How does a protein grip a surface that is both greasy and charged? On this sugar phosphate isomerase/epimerase from the Terrabacteria group, aromatic rings lie among acidic and basic side chains, mostly on loops and helices. A binder has to cover the rings without burying a charge that has no partner.

The target sequence: MAFGIGLQPWTIRRELEQDYLGAFSRAATIGYQAAEVGLPPEGITPKEVKDHFDRIGLQALSCHTDFGQLTTNLAGLLEYVKEIRAKYVVLSYYRFSSHEEVLEVASALNDVGRKCKEAGVQLLYHNHDWEFTRFEGRYALDLLLEATDPELVQMELDVYWVQKGGEDPVAYLGKLRNRCPLLHMKDMEPGEEQFFAEVGEGILPMGEIVKMASEVGTEWLIVEQDECRRSPFDSIAISYRNLKKLGVIGDE

The starting binder, a 125-residue nanobody: QVQLVESGGGSVQAGGSLRLSCAASGYFPHPYLMGWFRQAPGKEREGVAALNFDDLKPYYADSVKGRFTVSLDNAKNTVYLQMNSLKPEDTALYYCAANLSARVKELRPEDEDYWGQGTQVTVSA

Residues are numbered sequentially along each chain, with no antibody numbering scheme. All structures and effects on binding here are computed rather than measured. Each trial mutates the reference, meaning the best design so far.

The first trial is Y27K. In the binder's CDR1 loop, Tyr27 rests against the target's Gln8, Trp10 and His64 and hydrogen-bonds to Glu224. Carrying Y27K, the binder is predicted to bind worse than the reference. No reliable pose emerges, but a positive charge may be unwelcome in this partly aromatic spot, even with a glutamate nearby.

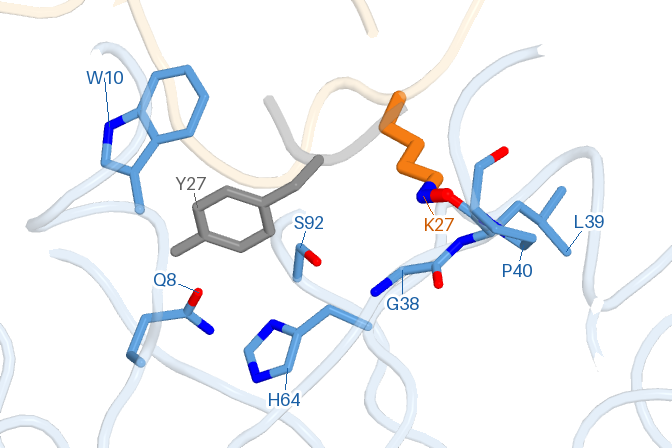
Y27K near the target's Gln8, Trp10 and His64, with the old side chain gray, the new one orange and target residues blue. Dashes in these pictures mark polar contacts in a single prediction; some don't hold up in repeat predictions, and the text doesn't count them.

D55T changes a CDR2 aspartate that only grazes the target's Arg95. For this variant, the predicted affinity declines. Its placement is uncertain, and so light a contact explains little, though the negative charge may have helped near the arginine.

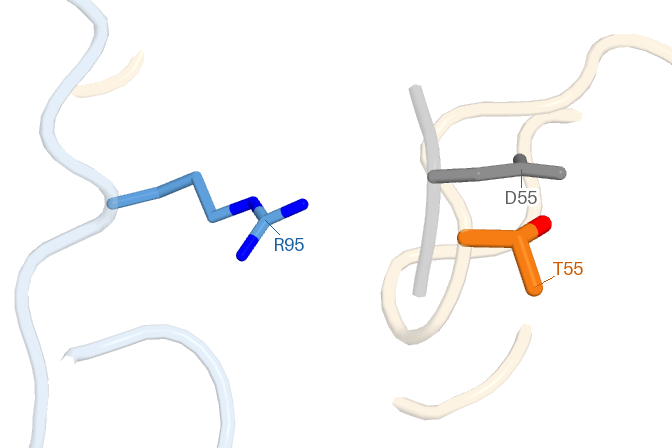
D55T beside the target's Arg95.

Also in CDR2, F53L replaces a phenylalanine that meets the target's Arg95 through a backbone hydrogen bond. The variant shows poorer computed binding and no dependable pose. Leucine has the same backbone atoms, so the ring's value may lie in holding the loop in shape.

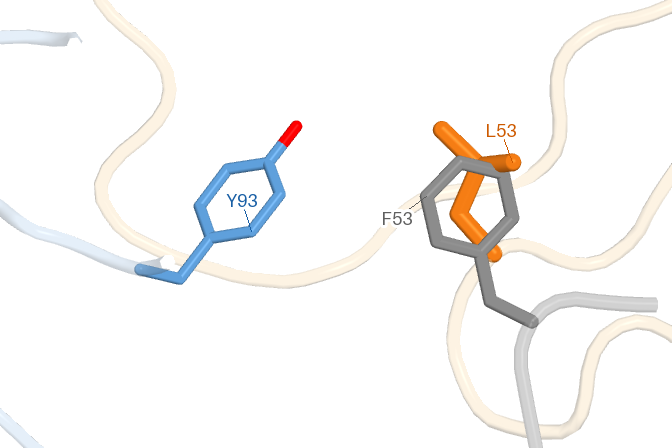
F53L with the target's Tyr93.

Y27R returns to the tyrosine lying against the target's Gln8, Trp10 and His64. The predicted outcome is a decline, with the binder's position unresolved. Arginine's flat tip can stack on rings, yet it fails as lysine does, which suggests that their shared charge is the trouble.

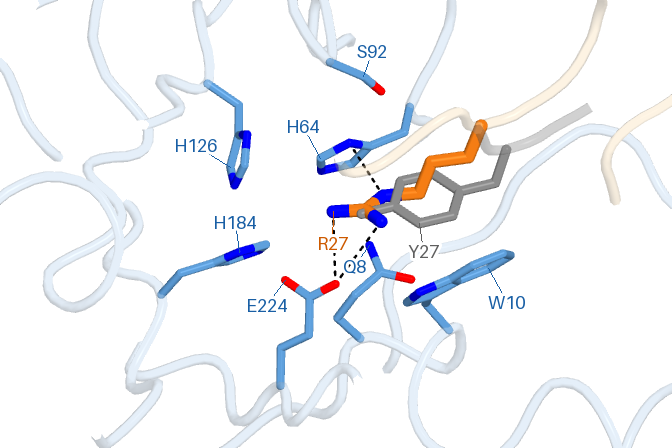
Y27R among the target's Gln8, Trp10, His64 and Glu224.

Y32D alters a CDR1 tyrosine that just brushes the target's Lys164. In the model, it appears to leave the binder worse at binding. An aspartate might pair with that lysine, but there is no trustworthy pose to show it. Perhaps the tyrosine supports the binder's own loops.

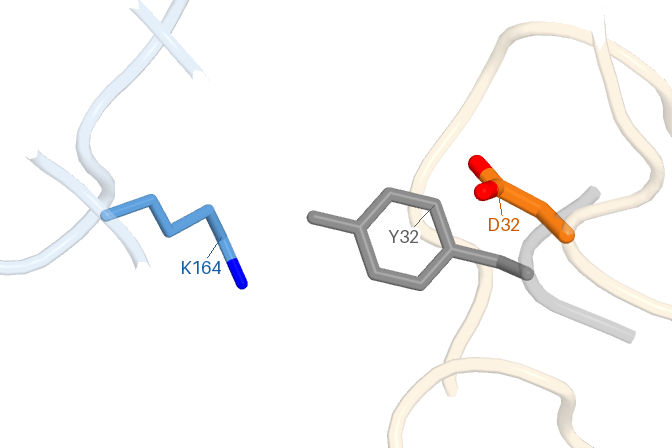
Y32D beside the target's Lys164.

H30K swaps out a CDR1 histidine that nestles against the target's His128, Trp130 and Trp161 and hydrogen-bonds to Asp129. The predicted binding is weaker, so the variant is dropped. It cannot be placed with confidence, but a flexible, charged chain plausibly fits this aromatic cluster less well than a compact polar ring.

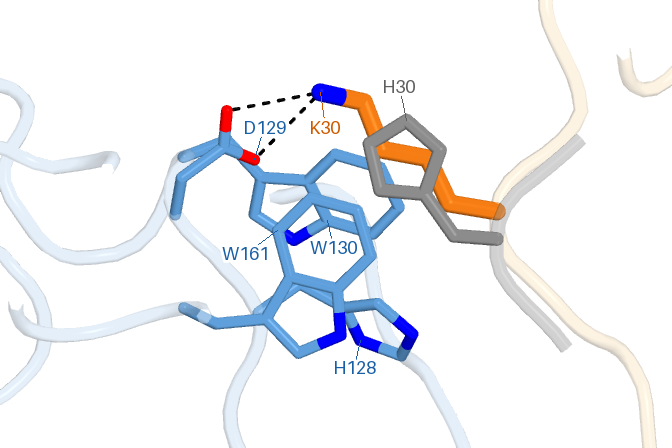
H30K at the target's His128, Asp129, Trp130 and Trp161.

A102M lengthens a CDR3 alanine that has no lasting contact with the target. Carrying it, the binder is predicted to bind better than the reference. Met102 reaches the target's Lys164 and Phe196, while the binder's Arg103 stops packing against Glu193. The likely gain comes from a flexible, nonpolar side chain covering surface that alanine cannot reach. A102M becomes the reference.

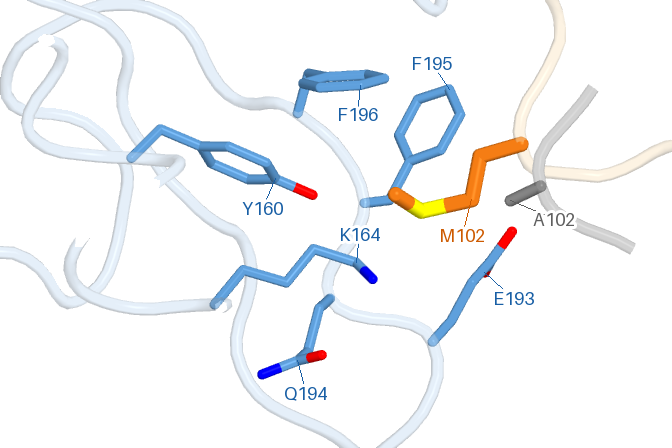
A102M near the target's Lys164, Phe195 and Phe196.

P31F puts an aromatic ring in place of a CDR1 proline with no persistent target contact. The computed affinity holds steady, and the mutation is not kept. Phe31 finds no regular partner either, so its bulk seems to go unused. Elsewhere, the binder's Asp54 forms a salt bridge with the target's Lys164 and Met102 meets Phe195, while Tyr114 loses a hydrogen bond to Glu17.

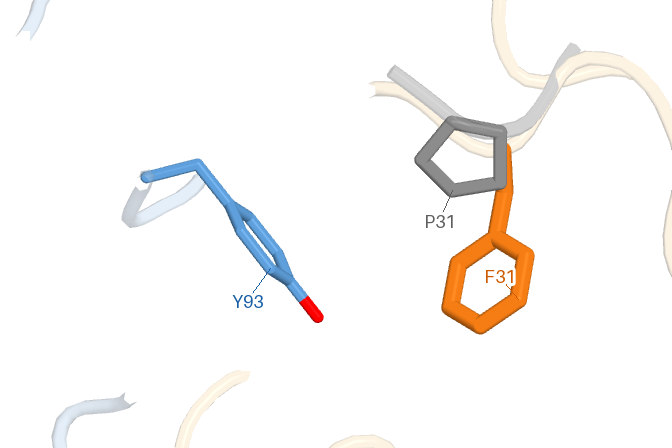
P31F with the target's Tyr93.

H30V revisits the binder's His30, which in the current reference only skims the target's His128 and Asp226. The variant shows far poorer predicted binding and no settled pose. Such faint contacts do not account for the size of the loss. Since neither lysine nor valine substitutes, the histidine's combination of flat shape and hydrogen bonding probably matters.

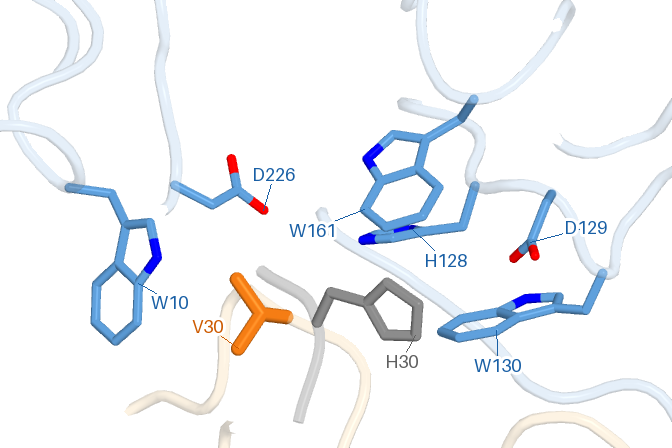
H30V amid the target's His128, Trp130, Trp161 and Asp226.

In CDR3, R103Y replaces an arginine that now lies against the target's Phe195. The modelled outcome is a steep decline, and the complex has no clear arrangement. Arg103 forms a salt bridge with the target's Glu193 in the starting design, so this loop may favor a long positive side chain over another ring.

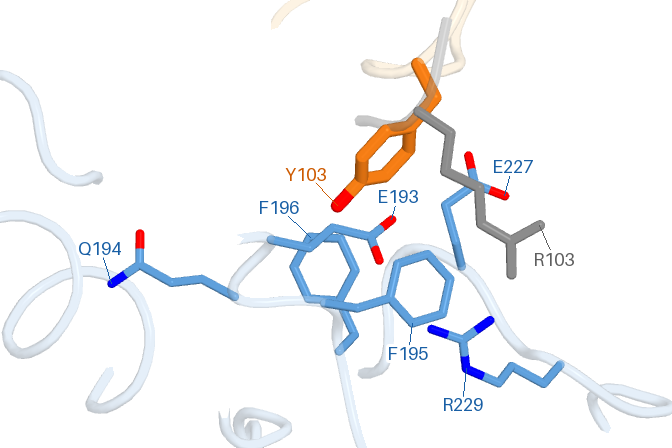
R103Y by the target's Glu193, Phe195 and Arg229.

Y114W enlarges a CDR3 tyrosine that touches the target's Glu17 and hydrogen-bonds to it. In the model, this leaves the binder much worse at binding, with no convincing pose. The hydroxyl is gone, but P31F loses the same bond without a net cost, so tryptophan's bulk may be part of the problem.

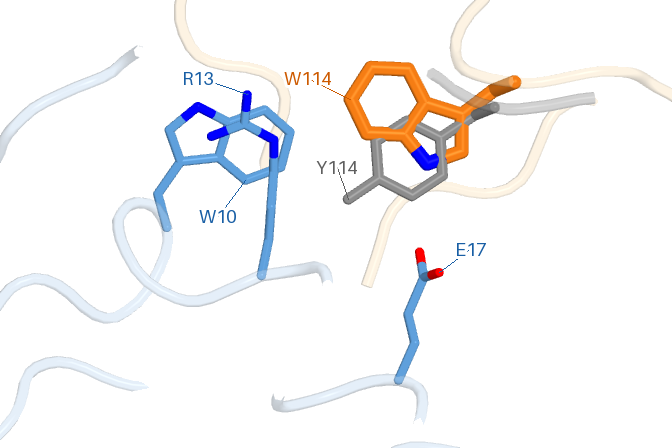
Y114W near the target's Trp10, Arg13 and Glu17.

Y27L changes the binder's Tyr27, by now only lightly touching the target's Gln8, Trp10 and His64. The prediction is no gain and no loss, so the reference stands. Leu27 makes no sustained contact, while the binder's Ser101 gains a hydrogen bond to the target's Arg14 and Met102 meets Glu227. A neutral residue seems easier to accommodate here than a positive one, although lysine and arginine were tried before A102M.

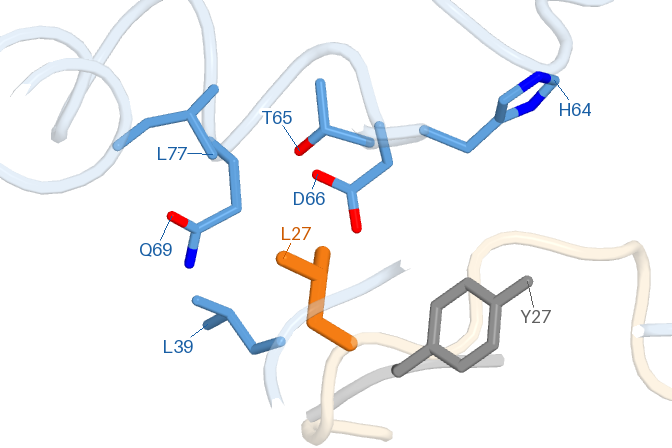
Y27L, with the old binder laid onto the new pose, near the target's Leu39, His64 and Asp66.

P29A replaces a CDR1 proline that sits against the target's Trp10. Carrying it, the binder is expected to bind like the reference, which stays in place. Ala29 keeps the contact, and the binder's Tyr32 picks up the target's Trp161. A methyl group apparently serves as well as the proline ring.

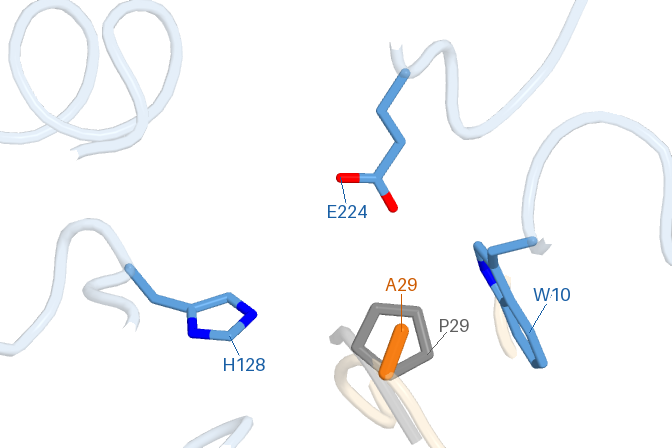
P29A beside the target's Trp10.

L100T makes a CDR3 leucine, also resting on the target's Trp10, smaller and more polar. The predicted affinity improves. Thr100 still touches Trp10 and adds a hydrogen bond to Arg13, so its methyl and hydroxyl probably suit a spot where a ring adjoins a charge. The binder's Tyr27, Pro31 and Met102 also gain contacts with the target's Pro9, Tyr93 and Phe195, respectively. L100T joins A102M in the reference.

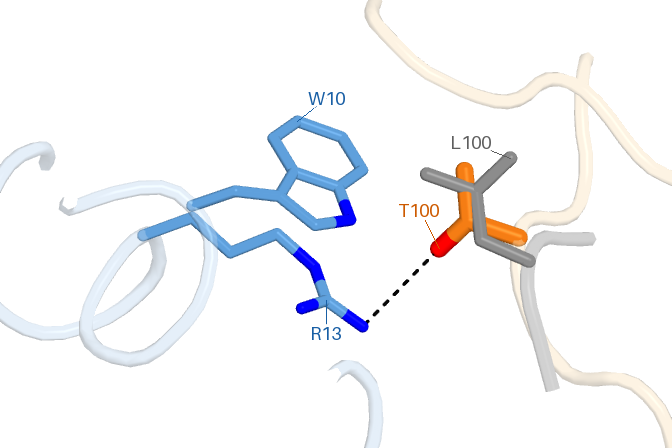
L100T with the target's Trp10 and Arg13.

D54R reverses a charge in CDR2, where Asp54 makes a backbone hydrogen bond to the target's Arg95 but sits close to the equally negative Asp129. The variant shows better predicted binding. Arg54 keeps the backbone bond, forms a salt bridge with Asp129 and lies against Trp130 and Trp161. Turning repulsion into attraction while covering rings probably outweighs the contacts that the binder's Tyr27 loses with the target's Pro9 and Val37. D54R is carried forward.

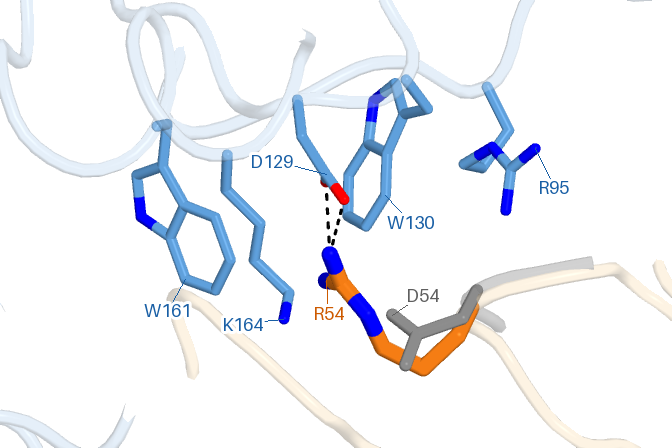
D54R among the target's Arg95, Asp129, Trp130 and Trp161.

P29G removes the side chain of the binder's Pro29, which leans on the target's Trp10. The computed outcome is no change, and the proline stays. Gly29 only brushes Trp10 and Tyr93. The binder's Phe28 gains contacts with the target's Gln8, Val37 and Gly38, while Tyr27 lets go of Gln8 and His64, so the loop seems to trade one set of contacts for another.

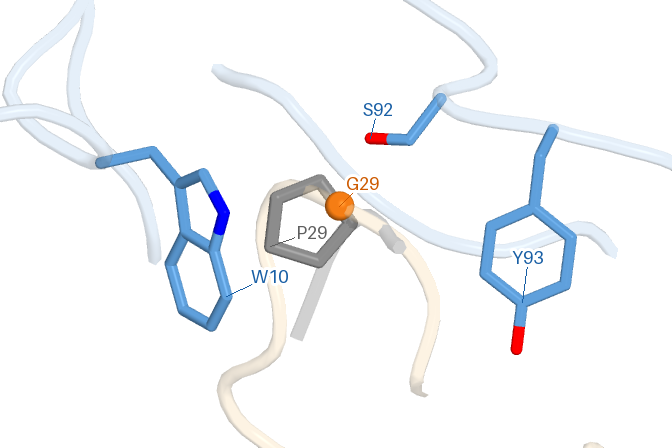
P29G near the target's Trp10, Ser92 and Tyr93.

The best design overall is D54R+L100T+A102M. It is predicted to bind far better than the start, with moderate confidence in the modelled interface.

Its sequence: QVQLVESGGGSVQAGGSLRLSCAASGYFPHPYLMGWFRQAPGKEREGVAALNFRDLKPYYADSVKGRFTVSLDNAKNTVYLQMNSLKPEDTALYYCAANTSMRVKELRPEDEDYWGQGTQVTVSA

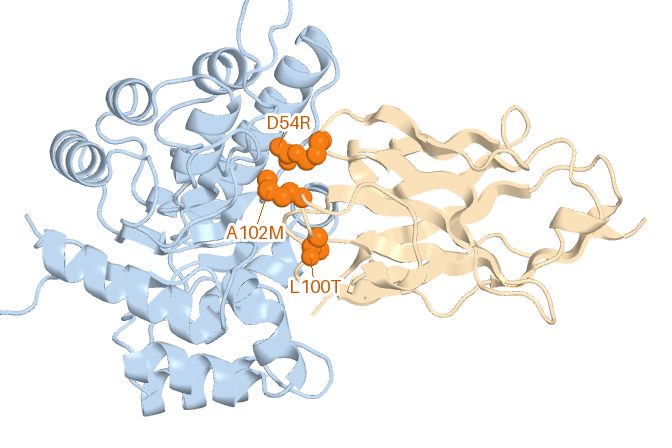
The final complex, with the target pale blue, the binder pale orange and the side chains that differ from the start as orange spheres.

The predictions favor a binder that covers this target's rings while pairing with the charges beside them. That means arginine at binder position 54 for the target's Asp129, Trp130 and Trp161, a small hydroxyl-bearing residue at 100 for Trp10 and Arg13, and a flexible nonpolar one at 102 for Phe195 and Phe196. They also favor keeping the binder's His30 in the aromatic cluster, Arg103 by the target's Glu193 and Phe195, and Tyr114 by Trp10 and Glu17. In the final model, the binder's CDR2 and its framework residues Leu72 and Asn74 gather around the target's Arg95.

Binder positions 29 and 31 tolerate the changes tried, and 27 accepts leucine, all without predicted benefit. The predictions argue against a positive charge at 27, lysine or valine at 30, tyrosine at 103, tryptophan at 114, and an acid at 54 facing the target's Asp129. They also favor leaving the binder's Tyr32, Phe53 and Asp55 alone, since a side chain that hardly touches the target can still be costly to replace.